The target is a DUF7673 domain-containing protein from Xanthomonadaceae.

Target sequence: MNEKTKAALERLLAVAGYDSGQSRRVTDFLLSWWNAESCGKFDPTDMWGLDGDIRVDVVTVLIFIASHQTYPDTLGYGREFERLVAEWRPHLVNKY

Starting binder sequence: GFRERLNYLMTSGFSDDELQEEMEKMLDEGLAAARKSGPNAPEAALDVEMFMVDLALAVIKYLRAQ

All structures and binding effects described here are model predictions, so experiments might tell a different story.

## Candidate 1

With p.Asp17Ile/p.Val59Ile/p.Arg64His, computed binding went up sharply over the starting design, and all three mutations were carried forward. On binder helix 2, Ile17 gave up aspartate's hydrogen bond to target His68. On helix 3, Ile59 kept valine's contact with target Leu62 but not Ala66, and His64 lost arginine's faint touch on target Lys41 and Phe42. Binder Ile60 newly reached target Leu62, though the contacts alone did not explain so large a gain.

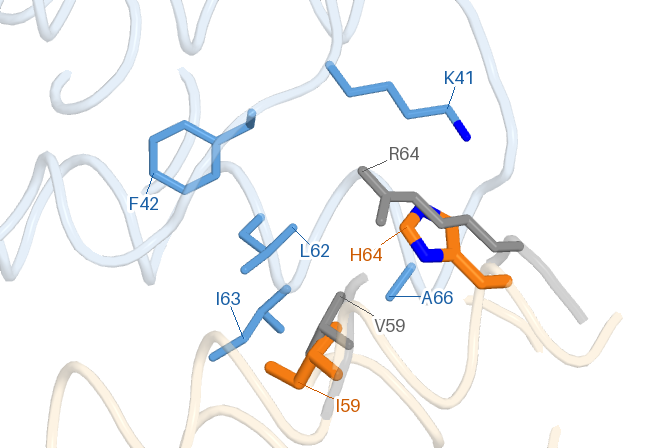
Mutations p.Val59Ile/p.Arg64His near target Lys41, Phe42 and Leu62, with old side chains in gray, new ones in orange and target residues in blue. The close-ups each come from a single predicted structure, whose polar contacts are dashed; the description keeps to bonds found in a majority of the models.

## Candidate 2

The helix 3 pair p.Ala56Gly/p.Ile60Val was predicted to bind worse than the best design so far. Gly56 only grazed target Met47, where alanine had packed, and Val60 kept target Pro44 but lost Phe42 and Leu62. Smaller side chains probably left this hydrophobic patch underfilled, and glycine may also have loosened the helix.

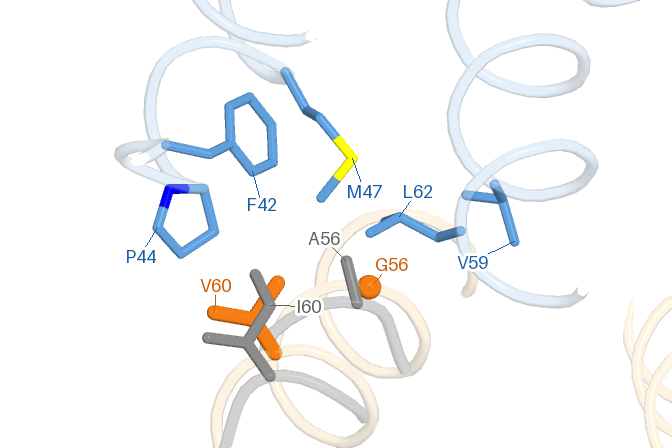
Mutations p.Ala56Gly/p.Ile60Val beside target Phe42, Pro44, Met47 and Leu62.

## Candidate 3

Combining p.Met23Leu/p.Leu55Val/p.Ala56Val sent computed binding down. On helix 2, Leu23 held target Ile63 but lost methionine's reach to Ala66 and Ser67. On helix 3, Val55 nearly let go of target Val59, while Val56 added target Pro44 and Leu62. Lost reach or crowding could have been responsible.

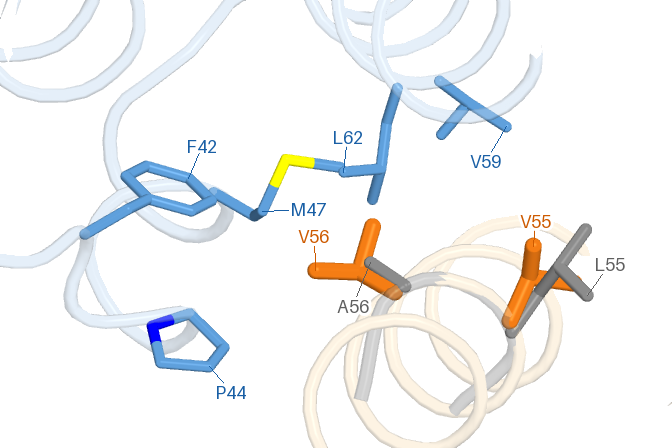
Mutations p.Leu55Val/p.Ala56Val with target Pro44, Met47, Val59 and Leu62.

## Candidate 4

Next came p.Ile59Val/p.Lys61Glu on helix 3, which was predicted to bind worse. Binder Val59 touched target Ala66 as well as Leu62, and neither lysine nor glutamate at position 61 made a lasting contact. Nothing in these contacts clearly accounted for the decline.

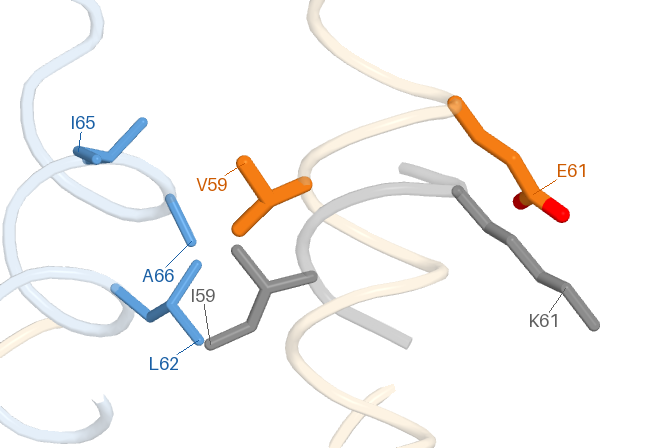
Mutations p.Ile59Val/p.Lys61Glu near target Leu62, Ile65 and Ala66, with the old binder overlaid on the new pose.

## Candidate 5

On its own, p.Ile59Val drove computed binding far down. Binder Ile59 had rested against target Leu62, and with valine the binder could not be placed reliably. Isoleucine's extra carbon apparently mattered at this hydrophobic spot, suggesting that it contributed to the gain in candidate 1.

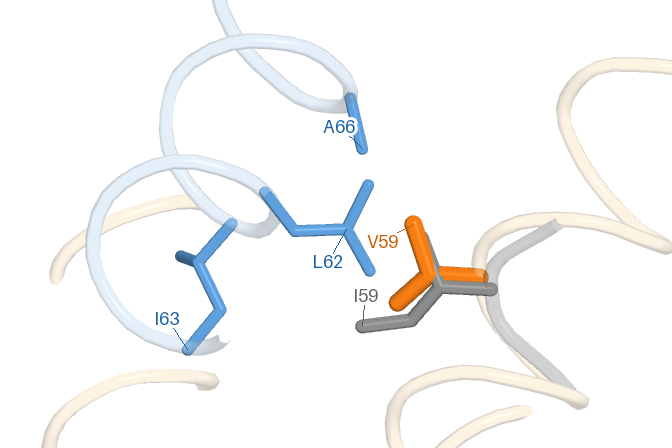
Mutation p.Ile59Val beside target Leu62, Ile63 and Ala66.

## Candidate 6

The pair p.Leu27Phe/p.His64Arg was predicted to bind better and became the best design so far. On helix 2, Phe27 kept leucine's contacts with target Val59 and Ile63 and extended to Val56. On helix 3, the restored Arg64 hydrogen-bonded to the backbone of target Phe42, whereas histidine had no stable partner. The broader hydrophobic cover, the hydrogen bond or both may have helped.

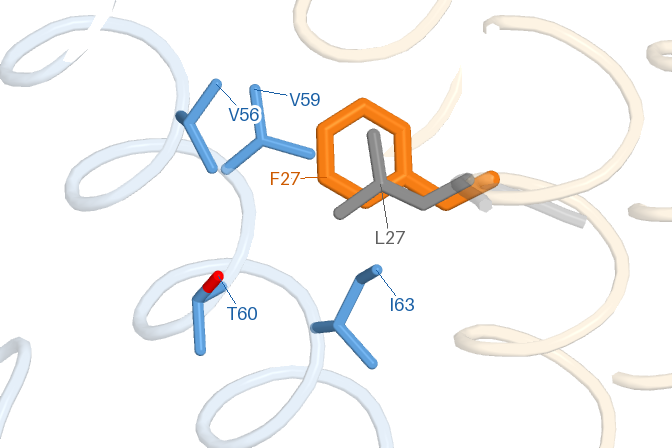
Mutation p.Leu27Phe against target Val56, Val59 and Ile63.

## Candidate 7

After p.Asp28Thr on helix 2, computed binding went down steeply, and no dependable binding arrangement emerged. Binder Asp28 had only brushed target Lys4, so direct contact explained little. Its negative charge may have attracted the lysine at a distance, which neutral threonine could not do.

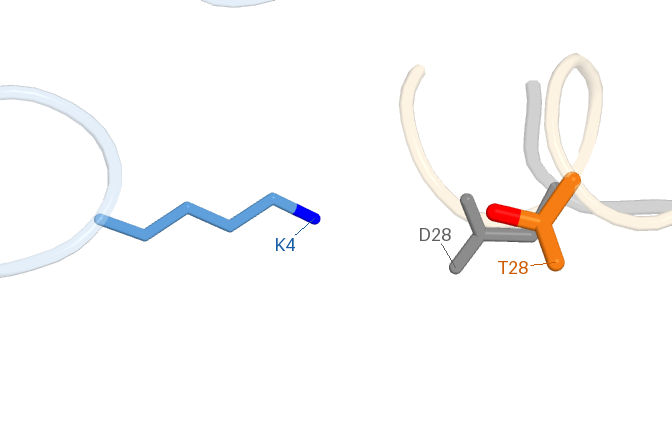
Mutation p.Asp28Thr near target Lys4, with the variant overlaid on the earlier pose.

## Candidate 8

A binder carrying p.Ala56Ile on helix 3 was predicted to bind far worse. Alanine had sat against target Met47, and isoleucine also reached Pro44, Val59 and Leu62, but binder Ile60 lost its hold on target Leu62. The added bulk probably crowded its neighbor. Together with the glycine and valine candidates, which carried other mutations too, this suggested a space sized for alanine.

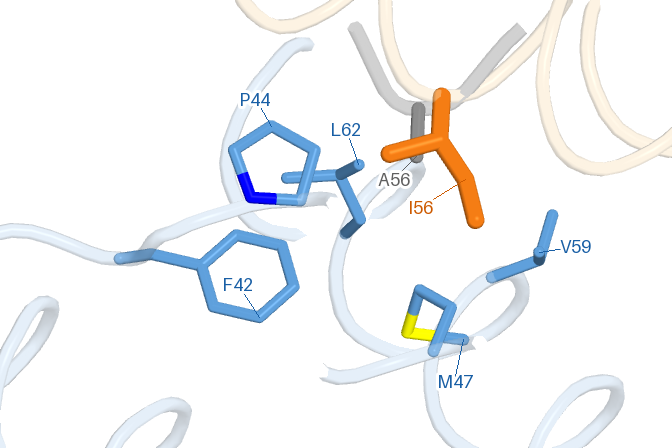
Mutation p.Ala56Ile among target Pro44, Met47, Val59 and Leu62.

## Candidate 9

With p.Ile59Met, computed binding dropped a long way. Isoleucine had packed against target Leu62, while the methionine variant had no trustworthy placement. Since both shorter valine and longer, flexible methionine fared poorly, this helix 3 position seemed to need isoleucine's shape as well as its hydrophobicity.

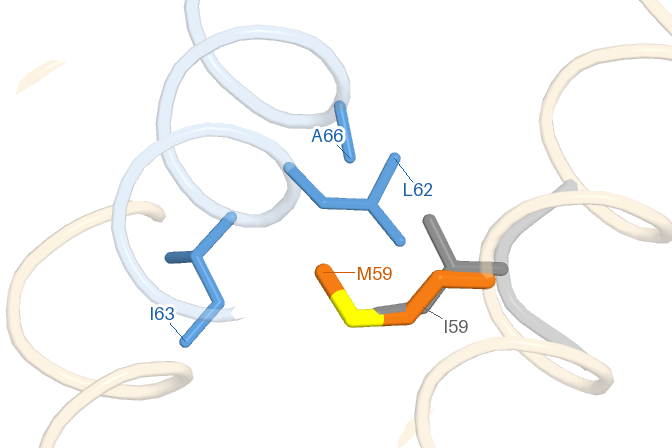
Mutation p.Ile59Met next to target Leu62, Ile63 and Ala66.

## Candidate 10

The helix 2 charge reversal p.Glu24Arg was predicted to bind much worse. Glu24 had lain against target Ile63, and arginine left the binder's position uncertain. A positive charge may be unwelcome in the region of target Lys4, though that remained an inference.

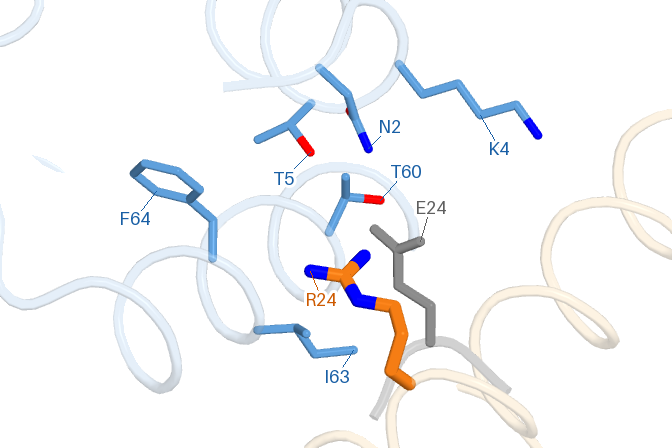
Mutation p.Glu24Arg near target Asn2, Lys4 and Ile63.

## Candidate 11

Introducing p.Gln20Asp/p.Leu63Glu took computed binding far down, with no convincing complex. On helix 2, Gln20 had hydrogen-bonded to target Thr5 and leaned on His68, while Leu63 on helix 3 had covered target Ala66. Aspartate may have been too short for the first role, or glutamate too polar for the second.

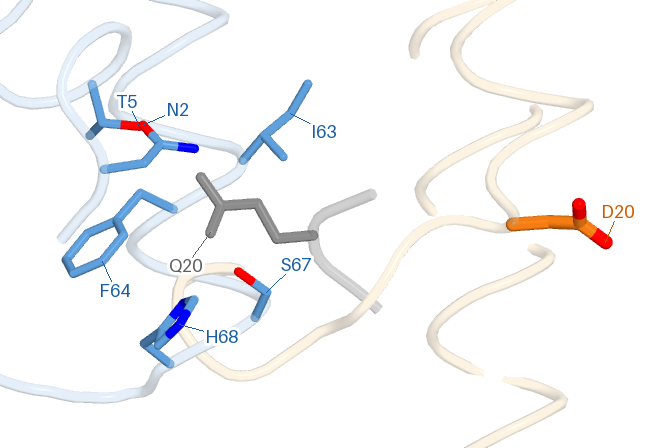
Mutation p.Gln20Asp near target Thr5 and His68, with the variant superimposed on the earlier pose.

## Candidate 12

For p.Gln20Leu/p.Phe27Asp, both on helix 2, the prediction was far worse binding and an unresolved placement. Leucine could not supply Gln20's hydrogen bond to target Thr5. Aspartate put a charge where Phe27 had covered target Val56, Val59 and Ile63, and burying a charge is usually costly. Either change might have been enough.

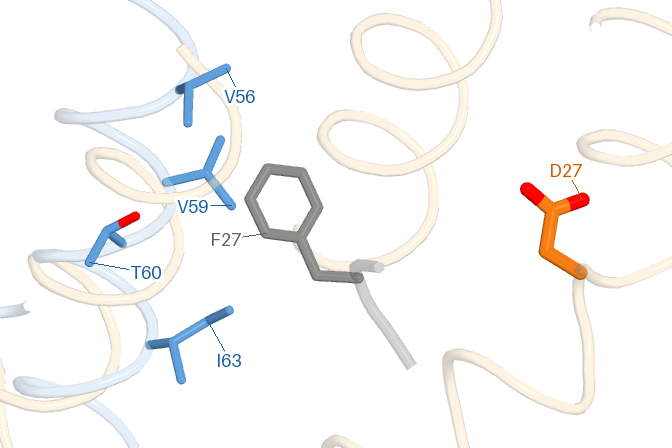
Mutation p.Phe27Asp facing target Val56, Val59 and Ile63, with the variant set on the earlier pose.

## Candidate 13

The single mutation p.Asp16Phe on helix 2 lowered computed binding greatly. Asp16 had nestled against target Ser67 and His68, whereas the variant found no clear way to sit on the target. A large nonpolar ring probably suited this polar edge poorly.

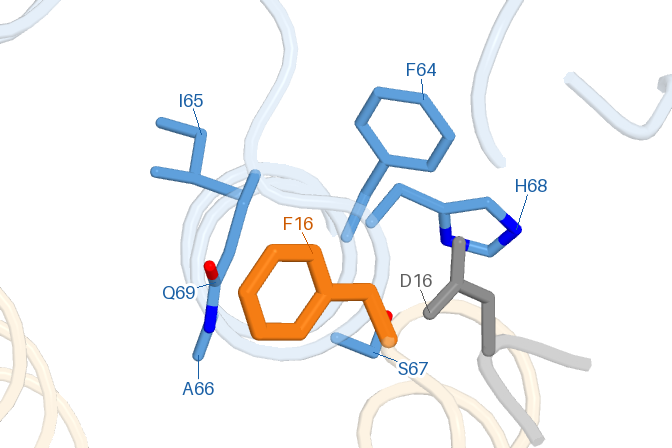
Mutation p.Asp16Phe by target Ser67 and His68, with the variant overlaid on the earlier pose.

## Candidate 14

When p.Ile17Asp restored the starting residue on helix 2, computed binding went up, and the mutation was kept. Isoleucine had only skimmed target His68, but aspartate hydrogen-bonded to it, a likely reason for the gain. This suggested that candidate 1 had improved despite its Ile17.

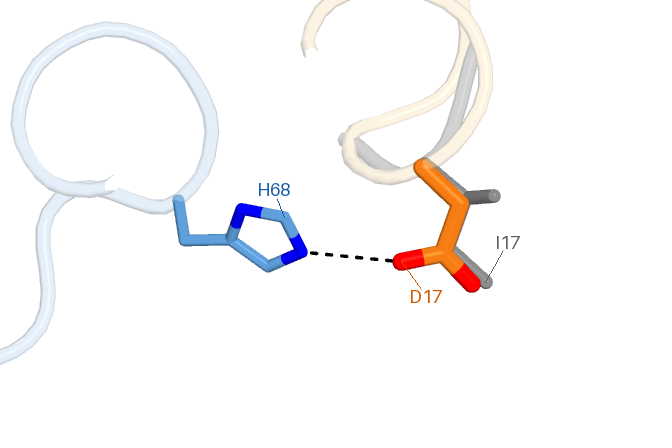
Mutation p.Ile17Asp beside target His68.

## Candidate 15

The helix 2 pair p.Gln20Asn/p.Glu24Trp was predicted to bind far worse, and its position on the target was unclear. Shorter asparagine may have missed Gln20's hydrogen bond to target Thr5, and tryptophan may have been too bulky where Glu24 met target Ile63. The two effects could not be separated.

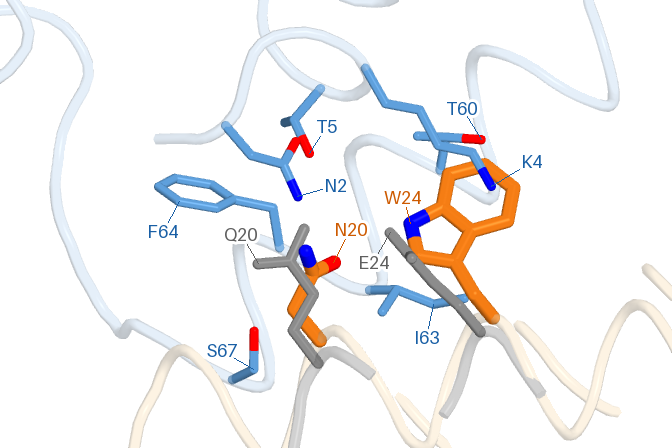
Mutations p.Gln20Asn/p.Glu24Trp near target Thr5 and Ile63, with the variant superimposed on the earlier pose.

## Candidate 16

With p.Leu63Arg near the end of helix 3, computed binding went up sharply, making this the best design so far. Leucine had simply rested on target Ala66. Arginine hydrogen-bonded to the backbone of target Ala66 and Ser67 and lay against Gln69. Backbone carbonyls are often left exposed at the end of a helix, which probably made this part of the target a good match for a long, positive donor.

The binder also shifted. Its Asp28 formed a salt bridge with target Lys4 and its Leu46 met target Trp48 and Arg55, while its Glu49 and Met52 gave up some packing.

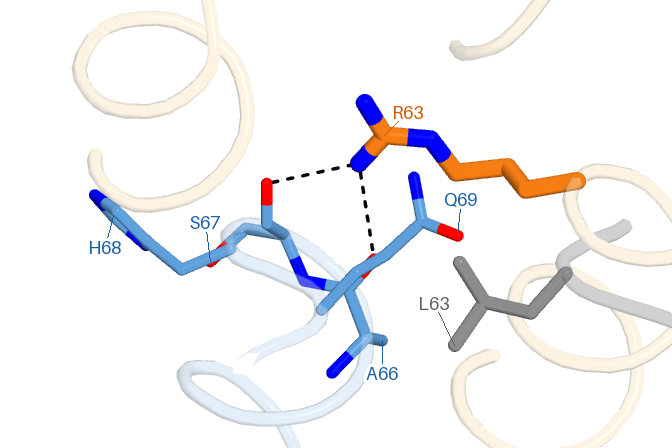
Mutation p.Leu63Arg with target Ala66, Ser67 and Gln69, the old binder overlaid on the new pose.

## Candidate 17

The combination p.Asp16Leu/p.Met23Tyr/p.Leu46Phe was predicted to bind much worse and yielded no reliable complex. On helix 2, Asp16 had touched target Ser67 and His68, and Met23 had touched target Ile63. On helix 3, Leu46 had met target Trp48 and Arg55. A nonpolar residue at position 16 echoed candidate 13, but either new aromatic ring could also have caused crowding.

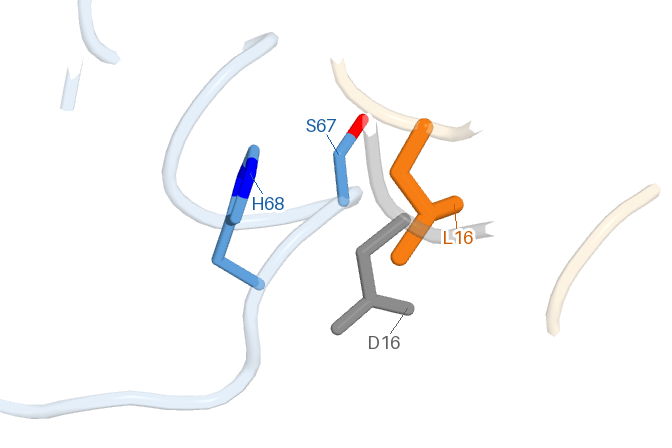
Mutation p.Asp16Leu next to target Ser67 and His68.

## The final design

Candidate 16 was the best overall and was predicted to bind far better than the start. With positions 17 and 64 back at their original residues, its net change was p.Leu27Phe/p.Val59Ile/p.Leu63Arg.

Final binder sequence: GFRERLNYLMTSGFSDDELQEEMEKMFDEGLAAARKSGPNAPEAALDVEMFMVDLALAIIKYRRAQ

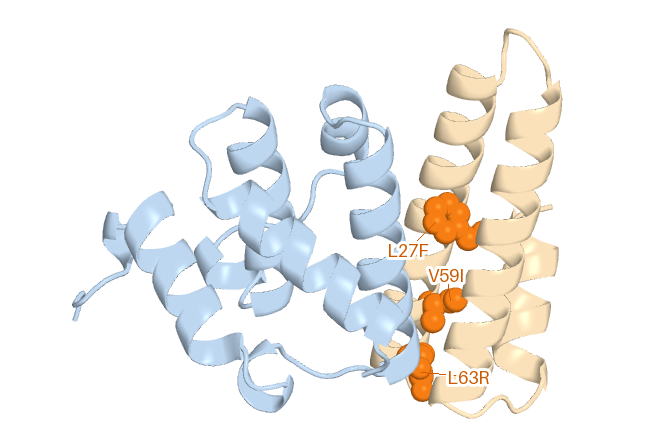
The final complex, with the target in pale blue, the binder in pale orange and side chains that differ from the start as orange spheres.

## What this target wants

The predictions favor a closely fitted hydrophobic center. From binder helix 2, Phe27 and Met23 together covered target Val56, Val59 and Ile63. From helix 3, Met50, Met52, Val53, Ala56, Leu57, Ile59 and Ile60 covered the surface running from target Pro44 and Met47 to Leu62 and Ala66. Shape appeared to matter here, with alanine preferred at binder position 56 and isoleucine at 59.

Around that center, the predictions favor specific polar partners. The clearest cases were binder Arg63 for the backbone of target Ala66 and Ser67, Asp16 and Asp17 by target His68, and Asp28 opposite target Lys4. Binder Gln20 bonded to target Thr5 and binder Glu49 paired with target Arg55, although Gln20 was never changed alone and Glu49 was never changed at all.

On the binder, the predictions argue against hydrophobic residues at 16 and 17, arginine at 24, losing the acid at 28, extra bulk at 56 and probably a charge at 27. More contact did not always mean better computed binding, so each side chain should match the space and polarity of the patch it faces.